# Antibody Fv designs against a Paraburkholderia OB-fold protein

The target was an OB-fold nucleic acid binding domain-containing protein from Paraburkholderia, possibly a single domain of it.

Target sequence: MIVLSSDEVVLRLEHIAREEGRHTFISGRLRVDAEYVGDMGQVYFRVNGVGALRNAVIRAIDEARLNQTMMV

Starting Fv, numbered sequentially along each chain: VH: QVHLVQSGAEVKKPGASVKVSCKASGYTFTDASMHWVRQAPGQRLEWMGWIYTNDGTTRYSQKFQDRVTITRDTSASTAYMELSSLRSEDTAVYYCALVIFTDITHFRVIWGQGTMVTVSS VL: DIVMTQSPDSLAVSLGERATINCKSSQNLTHSEYGLTFLAWYQQKPGQPPKLLFYWASTRASGVPDRFSGSGSGTDFTLTISSLQAEDVAVYYCHQFYKSPQTFGGGTKVEIK

This is the structural model for those sequences.
Amino acid sequence: MIVLSSDEVVLRLEHIAREEGRHTFISGRLRVDAEYVGDMGQVYFRVNGVGALRNAVIRAIDEARLNQTMMV
Amino acid sequence: QVHLVQSGAEVKKPGASVKVSCKASGYTFTDASMHWVRQAPGQRLEWMGWIYTNDGTTRYSQKFQDRVTITRDTSASTAYMELSSLRSEDTAVYYCALVIFTDITHFRVIWGQGTMVTVSS
Amino acid sequence: DIVMTQSPDSLAVSLGERATINCKSSQNLTHSEYGLTFLAWYQQKPGQPPKLLFYWASTRASGVPDRFSGSGSGTDFTLTISSLQAEDVAVYYCHQFYKSPQTFGGGTKVEIK
Repeated sequence: MIVLSSDEVVLRLEHIAREEGRHTFISGRLRVDAEYVGDMGQVYFRVNGVGALRNAVIRAIDEARLNQTMMV
Repeated sequence: QVHLVQSGAEVKKPGASVKVSCKASGYTFTDASMHWVRQAPGQRLEWMGWIYTNDGTTRYSQKFQDRVTITRDTSASTAYMELSSLRSEDTAVYYCALVIFTDITHFRVIWGQGTMVTVSS
Repeated sequence: DIVMTQSPDSLAVSLGERATINCKSSQNLTHSEYGLTFLAWYQQKPGQPPKLLFYWASTRASGVPDRFSGSGSGTDFTLTISSLQAEDVAVYYCHQFYKSPQTFGGGTKVEIK
């Protein structure tokens, strides 16, 4: 089973949002909403409802994965 | 400072192709879209398409979709626009324009100097 | 395609006087959920690439003098130069970046009277 890197997840979110208008990724307590509005190529992200740039989304996914790994 | 430097002027015959390059300096070629816009003499600006730097996704104006190919080389910080099956009405200055978001609602647009392409029989 | 119509085609204004440029889009450029208006203004001088003046209809780009202002929403937009200076002689374009294909107005040439 291949697990996508956090960067690959974000690339997929961007692709889907550009094609379909919007998409949501959920991992545990993390919610990432991606939406494509306008025609500048930029996808707009929200992390748990708060606007975020791409690098902050990647970090949020990385943190969610580490927290899940460390839960016993 | 971010600068875009385009390749030099071109003279082409009808039916040929042209490939214009646009090199970004002072900017890592990520998290941006590169747009191509042309302007025929005395005419308005005409948008041709864009490429997203990170994954190479493109969008083309339907007017050009059959003849335009936009690509990029991230390691060279360079985008390319190729227009095929040239006609005299393709004579124009071709611009690249880089759109960079600085926060959620603010962006900059950096323009190249323009490349004159002349198509004559 | 969204058609962008500018008026007037040309405008002669005395130094220090007000210049007003209008732009009308064939479709509403405001996204209802986000409240953003996908309209930009560009200045272009002979032999130069365009320079961004405003985006989101009224957001000033960096380095643009205070005498310029952008206003409007929906389909009707205005670029105003409150006190025209010699360096403002140029062609001005409105630009919609809401829907593909992105389109520009026909331009308004501003000259000194």

Nothing was tested at the bench, and all structures and effects on binding are model predictions.

1. Heavy Asp31 to Asn (CDR-H1) with heavy Val99 to Lys (CDR-H3) underperformed the starting Fv in silico, leaving that as the working design. Asp31 had only grazed target Arg54 and Asn55, whereas Asn31 made a backbone hydrogen bond to target Gln42. Lys99 kept the valine's contact with target Met40, but heavy His35 lost its own. A charge beside that nonpolar side chain may have been costly.

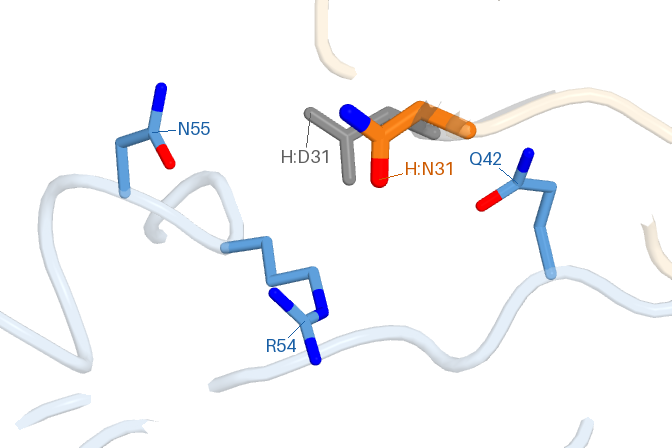
Heavy Asp31 to Asn near target Gln42, Arg54 and Asn55, with the old side chain gray, the new one orange and target residues blue. Here and below, any dashes link polar atoms that lie close in one sampled model; the description keeps to bonds found in a majority of the models.

2. Light Tyr98 to Arg and light Ser100 to Ile, both in CDR-L3, were disfavored by the calculation and dropped. Like the tyrosine, Arg98 only brushed target Gly38 and Asp39. Ile100 lay closer against Asp39 than the serine had, offering a hydrocarbon side chain to an acid that probably preferred polar company.

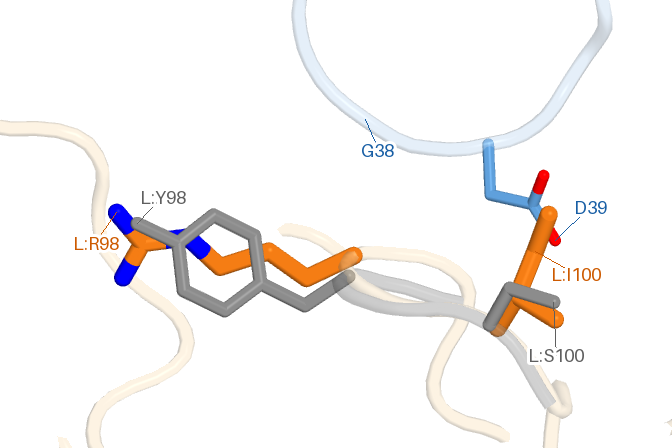
Light Tyr98 to Arg and Ser100 to Ile beside target Gly38 and Asp39.

3. Heavy Ala32 to Gly (CDR-H1) made essentially no difference in silico and was not kept. Neither residue had a lasting contact with the target, consistent with a methyl group that mattered little to the interface.

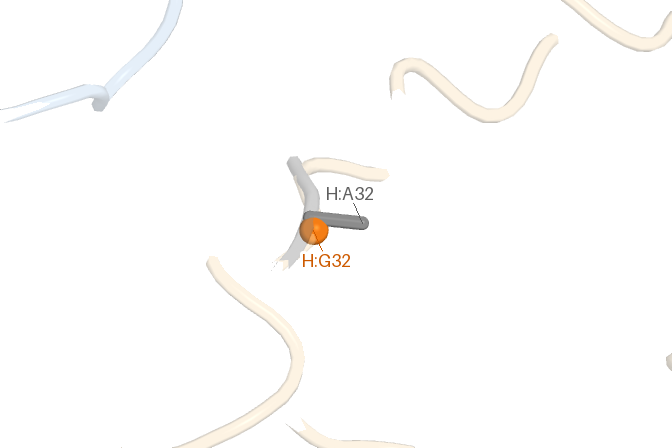
Heavy Ala32 to Gly, with no target residue near enough to draw.

4. Heavy Ser33 to Leu (CDR-H1) with heavy Asp55 to Leu (CDR-H2) was strongly disfavored by the calculation and discarded. Leu33 rested against target Gly41 and Gln42 but gave up the serine's hydrogen bond to the target Met40 backbone. Leu55 reached target Leu11, shedding both a salt bridge to target Arg18 and a close like-charge approach to target Glu14. The new nonpolar contacts apparently did not repay the polar ones lost.

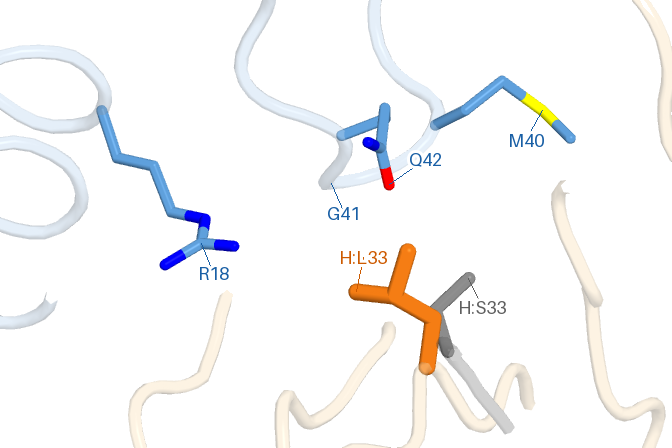
Heavy Ser33 to Leu among target Arg18, Met40, Gly41 and Gln42.

5. Heavy His35 to Ile (CDR-H1) and heavy Asp55 to Tyr together underperformed in silico, so the working design stood. His35 had touched target Met40, while Ile35 found no steady partner. Tyr55, like leucine before it, traded the target Arg18 salt bridge for contact with target Leu11. Either loss could have been responsible.

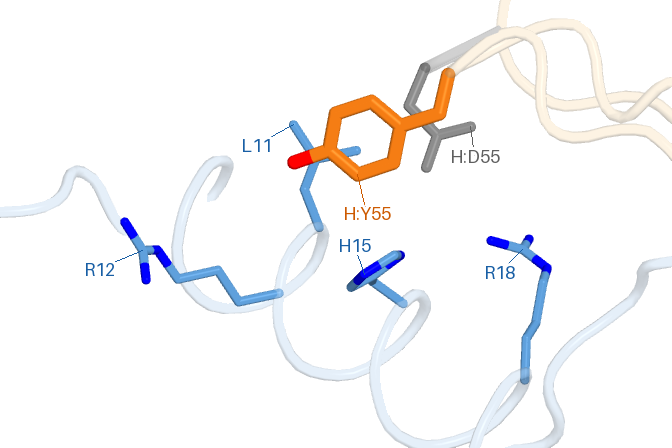
Heavy Asp55 to Tyr near target Leu11, Arg12, His15 and Arg18.

6. Light Tyr34 to Met (CDR-L1) with light Gln102 to Arg (CDR-L3) was disfavored by the calculation and set aside. Met34 touched target Val37 and Tyr44 but lacked the tyrosine's hydrogen bond to target Glu35. Gln102 had hydrogen-bonded to the backbone and side chain of target Asp39; Arg102 merely lay against it, despite the complementary charge. Heavy His35 and Val99 also lost target Met40, suggesting a wider disturbance around that loop.

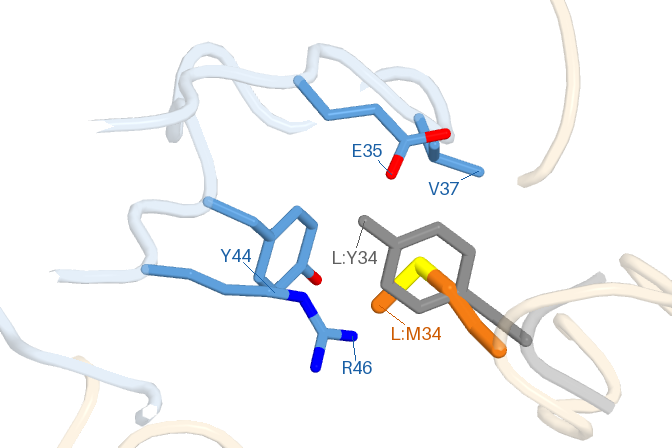
Light Tyr34 to Met near target Glu35, Val37, Tyr44 and Arg46.

7. Heavy Ile104 to Phe (CDR-H3) outperformed in silico and became the working design. The isoleucine had covered target Tyr44, Gly51, Ala52 and Leu53. The ring kept Tyr44 and Gly51 and exchanged the others for target Arg46, while heavy Phe101 also gained Tyr44. This lone replacement suggested that a broad aromatic face suited the exposed tyrosine and arginine of the target strand.

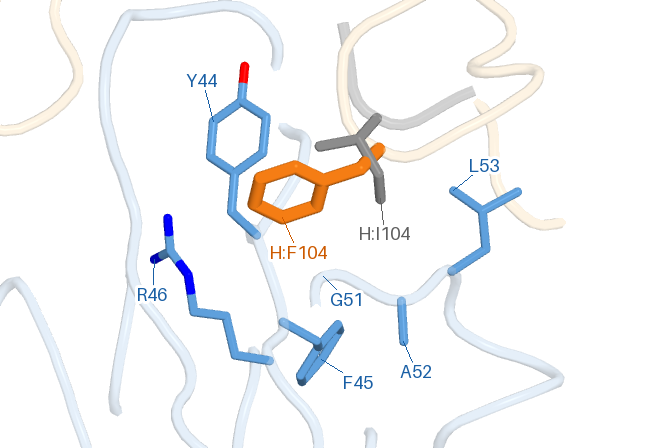
Heavy Ile104 to Phe with target Tyr44, Phe45, Arg46, Gly51, Ala52 and Leu53.

8. Heavy Asp31 to Ser with heavy Tyr52 to Asn (CDR-H2) underperformed by a wide margin in silico and was dropped. In the working design, Asp31 had formed a salt bridge with target Arg54, which serine could not. Tyr52 had lain along target Glu14 and Arg18, hydrogen-bonding to the glutamate, whereas the shorter Asn52 bonded to the target Gly41 backbone. Losing the tyrosine's reach to the helix plausibly added to the cost of the lost charge pair.

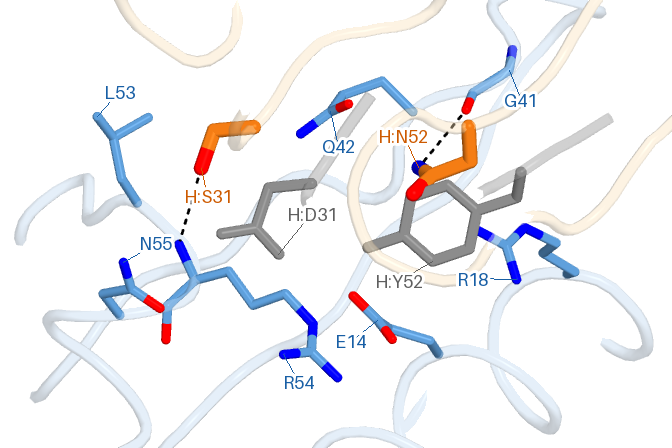
Heavy Tyr52 to Asn and Asp31 to Ser near target Glu14, Arg18, Gly41, Gln42 and Arg54.

9. Heavy Phe101 to Ile and heavy Thr105 to Leu, both in CDR-H3, were favored by the calculation and entered the working design. Ile101 preserved contact with target Gln42 and Tyr44. Leu105 reached Tyr44, where the threonine had had no steady partner, and heavy Phe104 extended to target Phe45. Fuller nonpolar coverage of this strand was a likely reason, though neither replacement was tried alone.

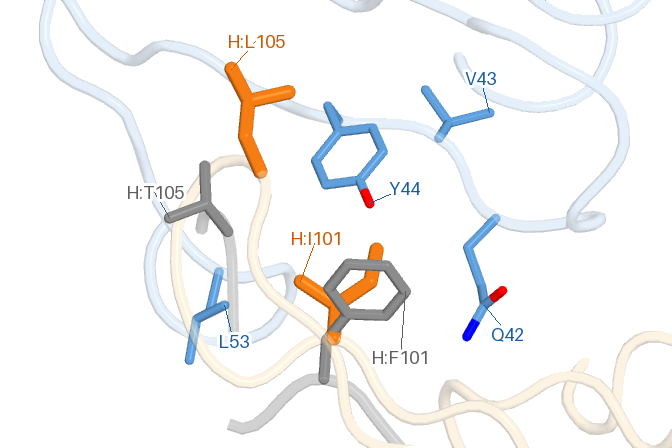
Heavy Phe101 to Ile and Thr105 to Leu near target Gln42, Val43, Tyr44 and Leu53.

10. Heavy Arg59 to Phe (CDR-H2) with heavy Ile101 to Pro underperformed in silico and was not retained. Arg59 had only skimmed target Tyr36 and Asp39 in the working design. Phe59 settled against Asp39, and heavy Trp50 lost its hydrogen bonds to that residue. Pro101 kept target Gln42 but not Tyr44, so both the acidic loop and the strand seemed less well served.

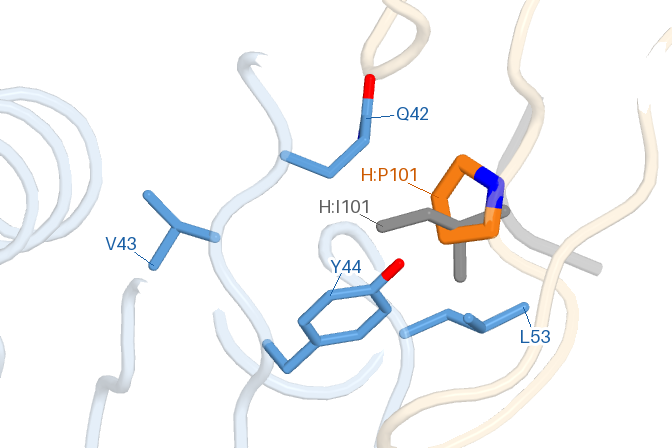
Heavy Ile101 to Pro near target Gln42, Val43, Tyr44 and Leu53.

11. Heavy Val99 to Ser with light Tyr34 to Lys was disfavored by the calculation, and the working design stayed. Ser99 hydrogen-bonded to target Gln42 but left target Met40. Lys34 kept contact with target Val37 and formed a salt bridge with target Glu35, while losing the tyrosine's contact and hydrogen bond with target Arg22. The new polar bonds seemingly did not make up for the valine and the ring.

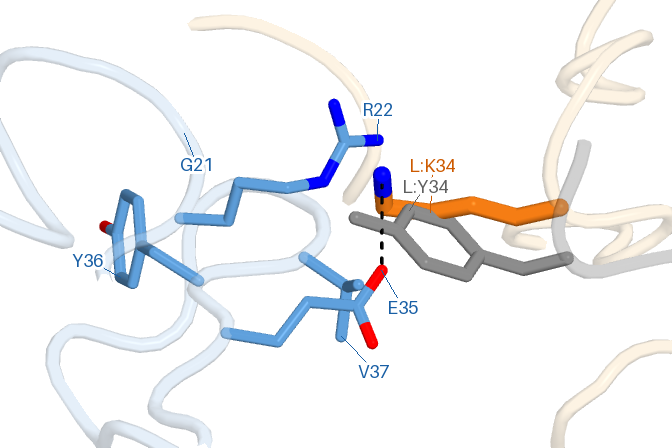
Light Tyr34 to Lys near target Arg22, Glu35 and Val37.

12. Heavy Thr57 to Gln (CDR-H2) with heavy Leu105 to Thr underperformed in silico and was discarded. Thr57 had hardly reached target Arg18, whereas Gln57 touched target His15 and hydrogen-bonded to Arg18 and target Glu19. Restoring Thr105 removed that position's contact with target Tyr44. This supported a role for the leucine without isolating it.

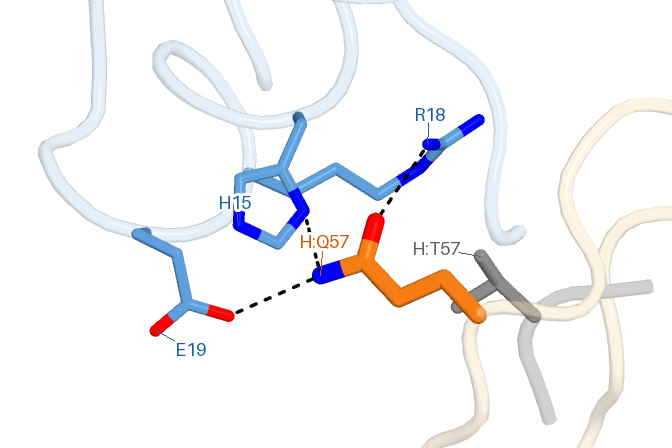
Heavy Thr57 to Gln beside target His15, Arg18 and Glu19.

13. Heavy Thr102 to Asn (CDR-H3) with light Glu33 to Phe (CDR-L1) was heavily disfavored by the calculation and dropped. Position 102 stayed at the fringe of target Leu53. Phe33 lost the glutamate's salt bridge to target Arg22 and only grazed target Glu35 and Arg46, making the broken charge pair the likelier cause.

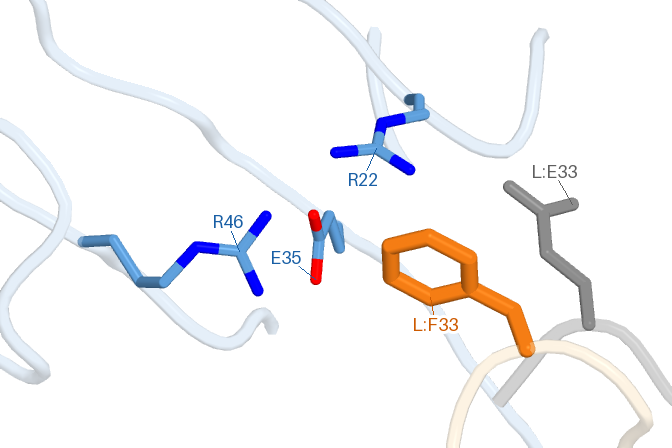
Light Glu33 to Phe near target Arg22, Glu35 and Arg46.

14. Heavy Asn54 to Leu (CDR-H2) with light Phe38 to Ala (CDR-L1) outperformed in silico, and both were carried forward. Leu54 lay against target Arg54, which the asparagine had scarcely reached. Ala38 gave up the ring's contacts with target Val37 and Gly38, but heavy Leu105 and light His31 gained Val37. Removing bulk may have let these neighbors close in, although the credit could not be divided. The gain came despite heavy Asp55 losing its salt bridge to target Arg18.

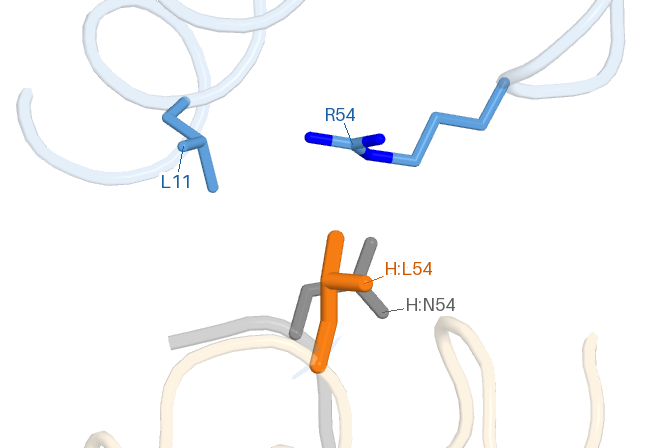
Heavy Asn54 to Leu near target Leu11 and Arg54.

15. Heavy Leu54 to Phe with heavy Asp103 to Lys (CDR-H3) came out about level in silico, leaving the working design unchanged. Phe54 kept target Arg54 and added target Leu11, while heavy Asp31 and Ser33 lost hydrogen bonds to target Gln42, perhaps offsetting that gain. Position 103 stayed marginal to target Tyr44 and Leu53 with either charge.

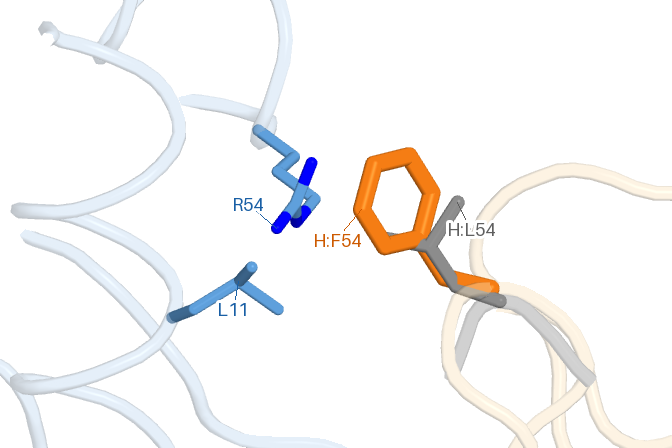
Heavy Leu54 to Phe near target Leu11 and Arg54.

16. Heavy Thr102 to Met and heavy Phe107 to Trp, both in CDR-H3, were disfavored by the calculation and not kept. Met102, like threonine, only brushed target Leu53. Trp107 retained contact with target Met40 and added a hydrogen bond to target Tyr44. However, heavy His35 lost its bond to the Met40 backbone and heavy Phe104 lost target Phe45, hinting that the larger ring displaced its neighbors.

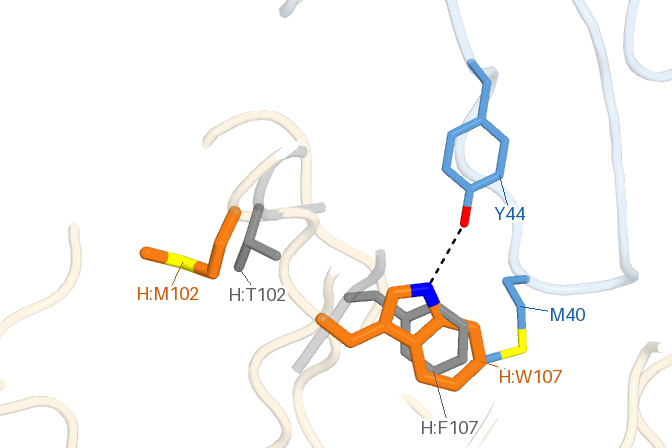
Heavy Phe107 to Trp and Thr102 to Met, with target Met40 and Tyr44.

17. Heavy Phe104 to Gln underperformed in silico, so the phenylalanine stayed. The ring had spanned target Tyr44, Phe45, Arg46 and Gly51, and glutamine kept only Gly51. Together with the earlier isoleucine comparison, this pointed to the value of a flat, nonpolar side chain here.

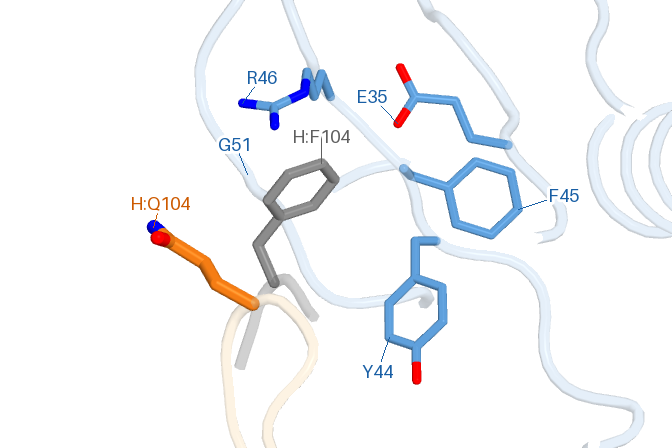
Heavy Phe104 to Gln near target Glu35, Tyr44, Phe45, Arg46 and Gly51.

The best overall was design 14, which carried heavy Leu54, Ile101, Phe104 and Leu105 and light Ala38. It far outperformed the starting Fv in silico, and its interface was predicted with confidence.

Final Fv: VH: QVHLVQSGAEVKKPGASVKVSCKASGYTFTDASMHWVRQAPGQRLEWMGWIYTLDGTTRYSQKFQDRVTITRDTSASTAYMELSSLRSEDTAVYYCALVIITDFLHFRVIWGQGTMVTVSS VL: DIVMTQSPDSLAVSLGERATINCKSSQNLTHSEYGLTALAWYQQKPGQPPKLLFYWASTRASGVPDRFSGSGSGTDFTLTISSLQAEDVAVYYCHQFYKSPQTFGGGTKVEIK

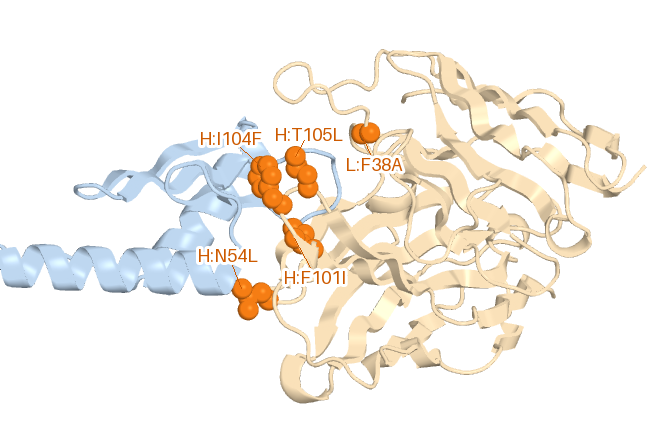
The final complex, with the target pale blue, the binder pale orange and side chains that differ from the start shown as orange spheres.

The predictions favored nonpolar coverage of the target strand around Tyr44. An aromatic ring at heavy 104 had the clearest support, having been compared through single replacements. The other preferences were inferred from paired replacements and contacts, including aliphatic side chains at heavy 101 and 105, leucine or phenylalanine at heavy 54 against target Arg54, and a small residue at light 38.

At the target loop from Val37 to Gln42, the calculation favored keeping heavy Val99 and Phe107 around Met40, with heavy Ser33 and His35 bonding to its backbone and light Phe97 and Gln102 to that of Asp39. On the flanks, it favored an acid at light 33 facing target Arg22, and tyrosines at light 34 and heavy 52 combining ring contact with hydrogen bonds to target Glu35 and Glu14, respectively.

Designs fared worse in silico when they put charged or polar side chains at heavy 99, added bulk at heavy 107, placed large hydrophobic groups against target Asp39, or replaced heavy Asp31 or Asp55. New hydrogen bonds or salt bridges did not rescue designs that gave up established nonpolar contacts.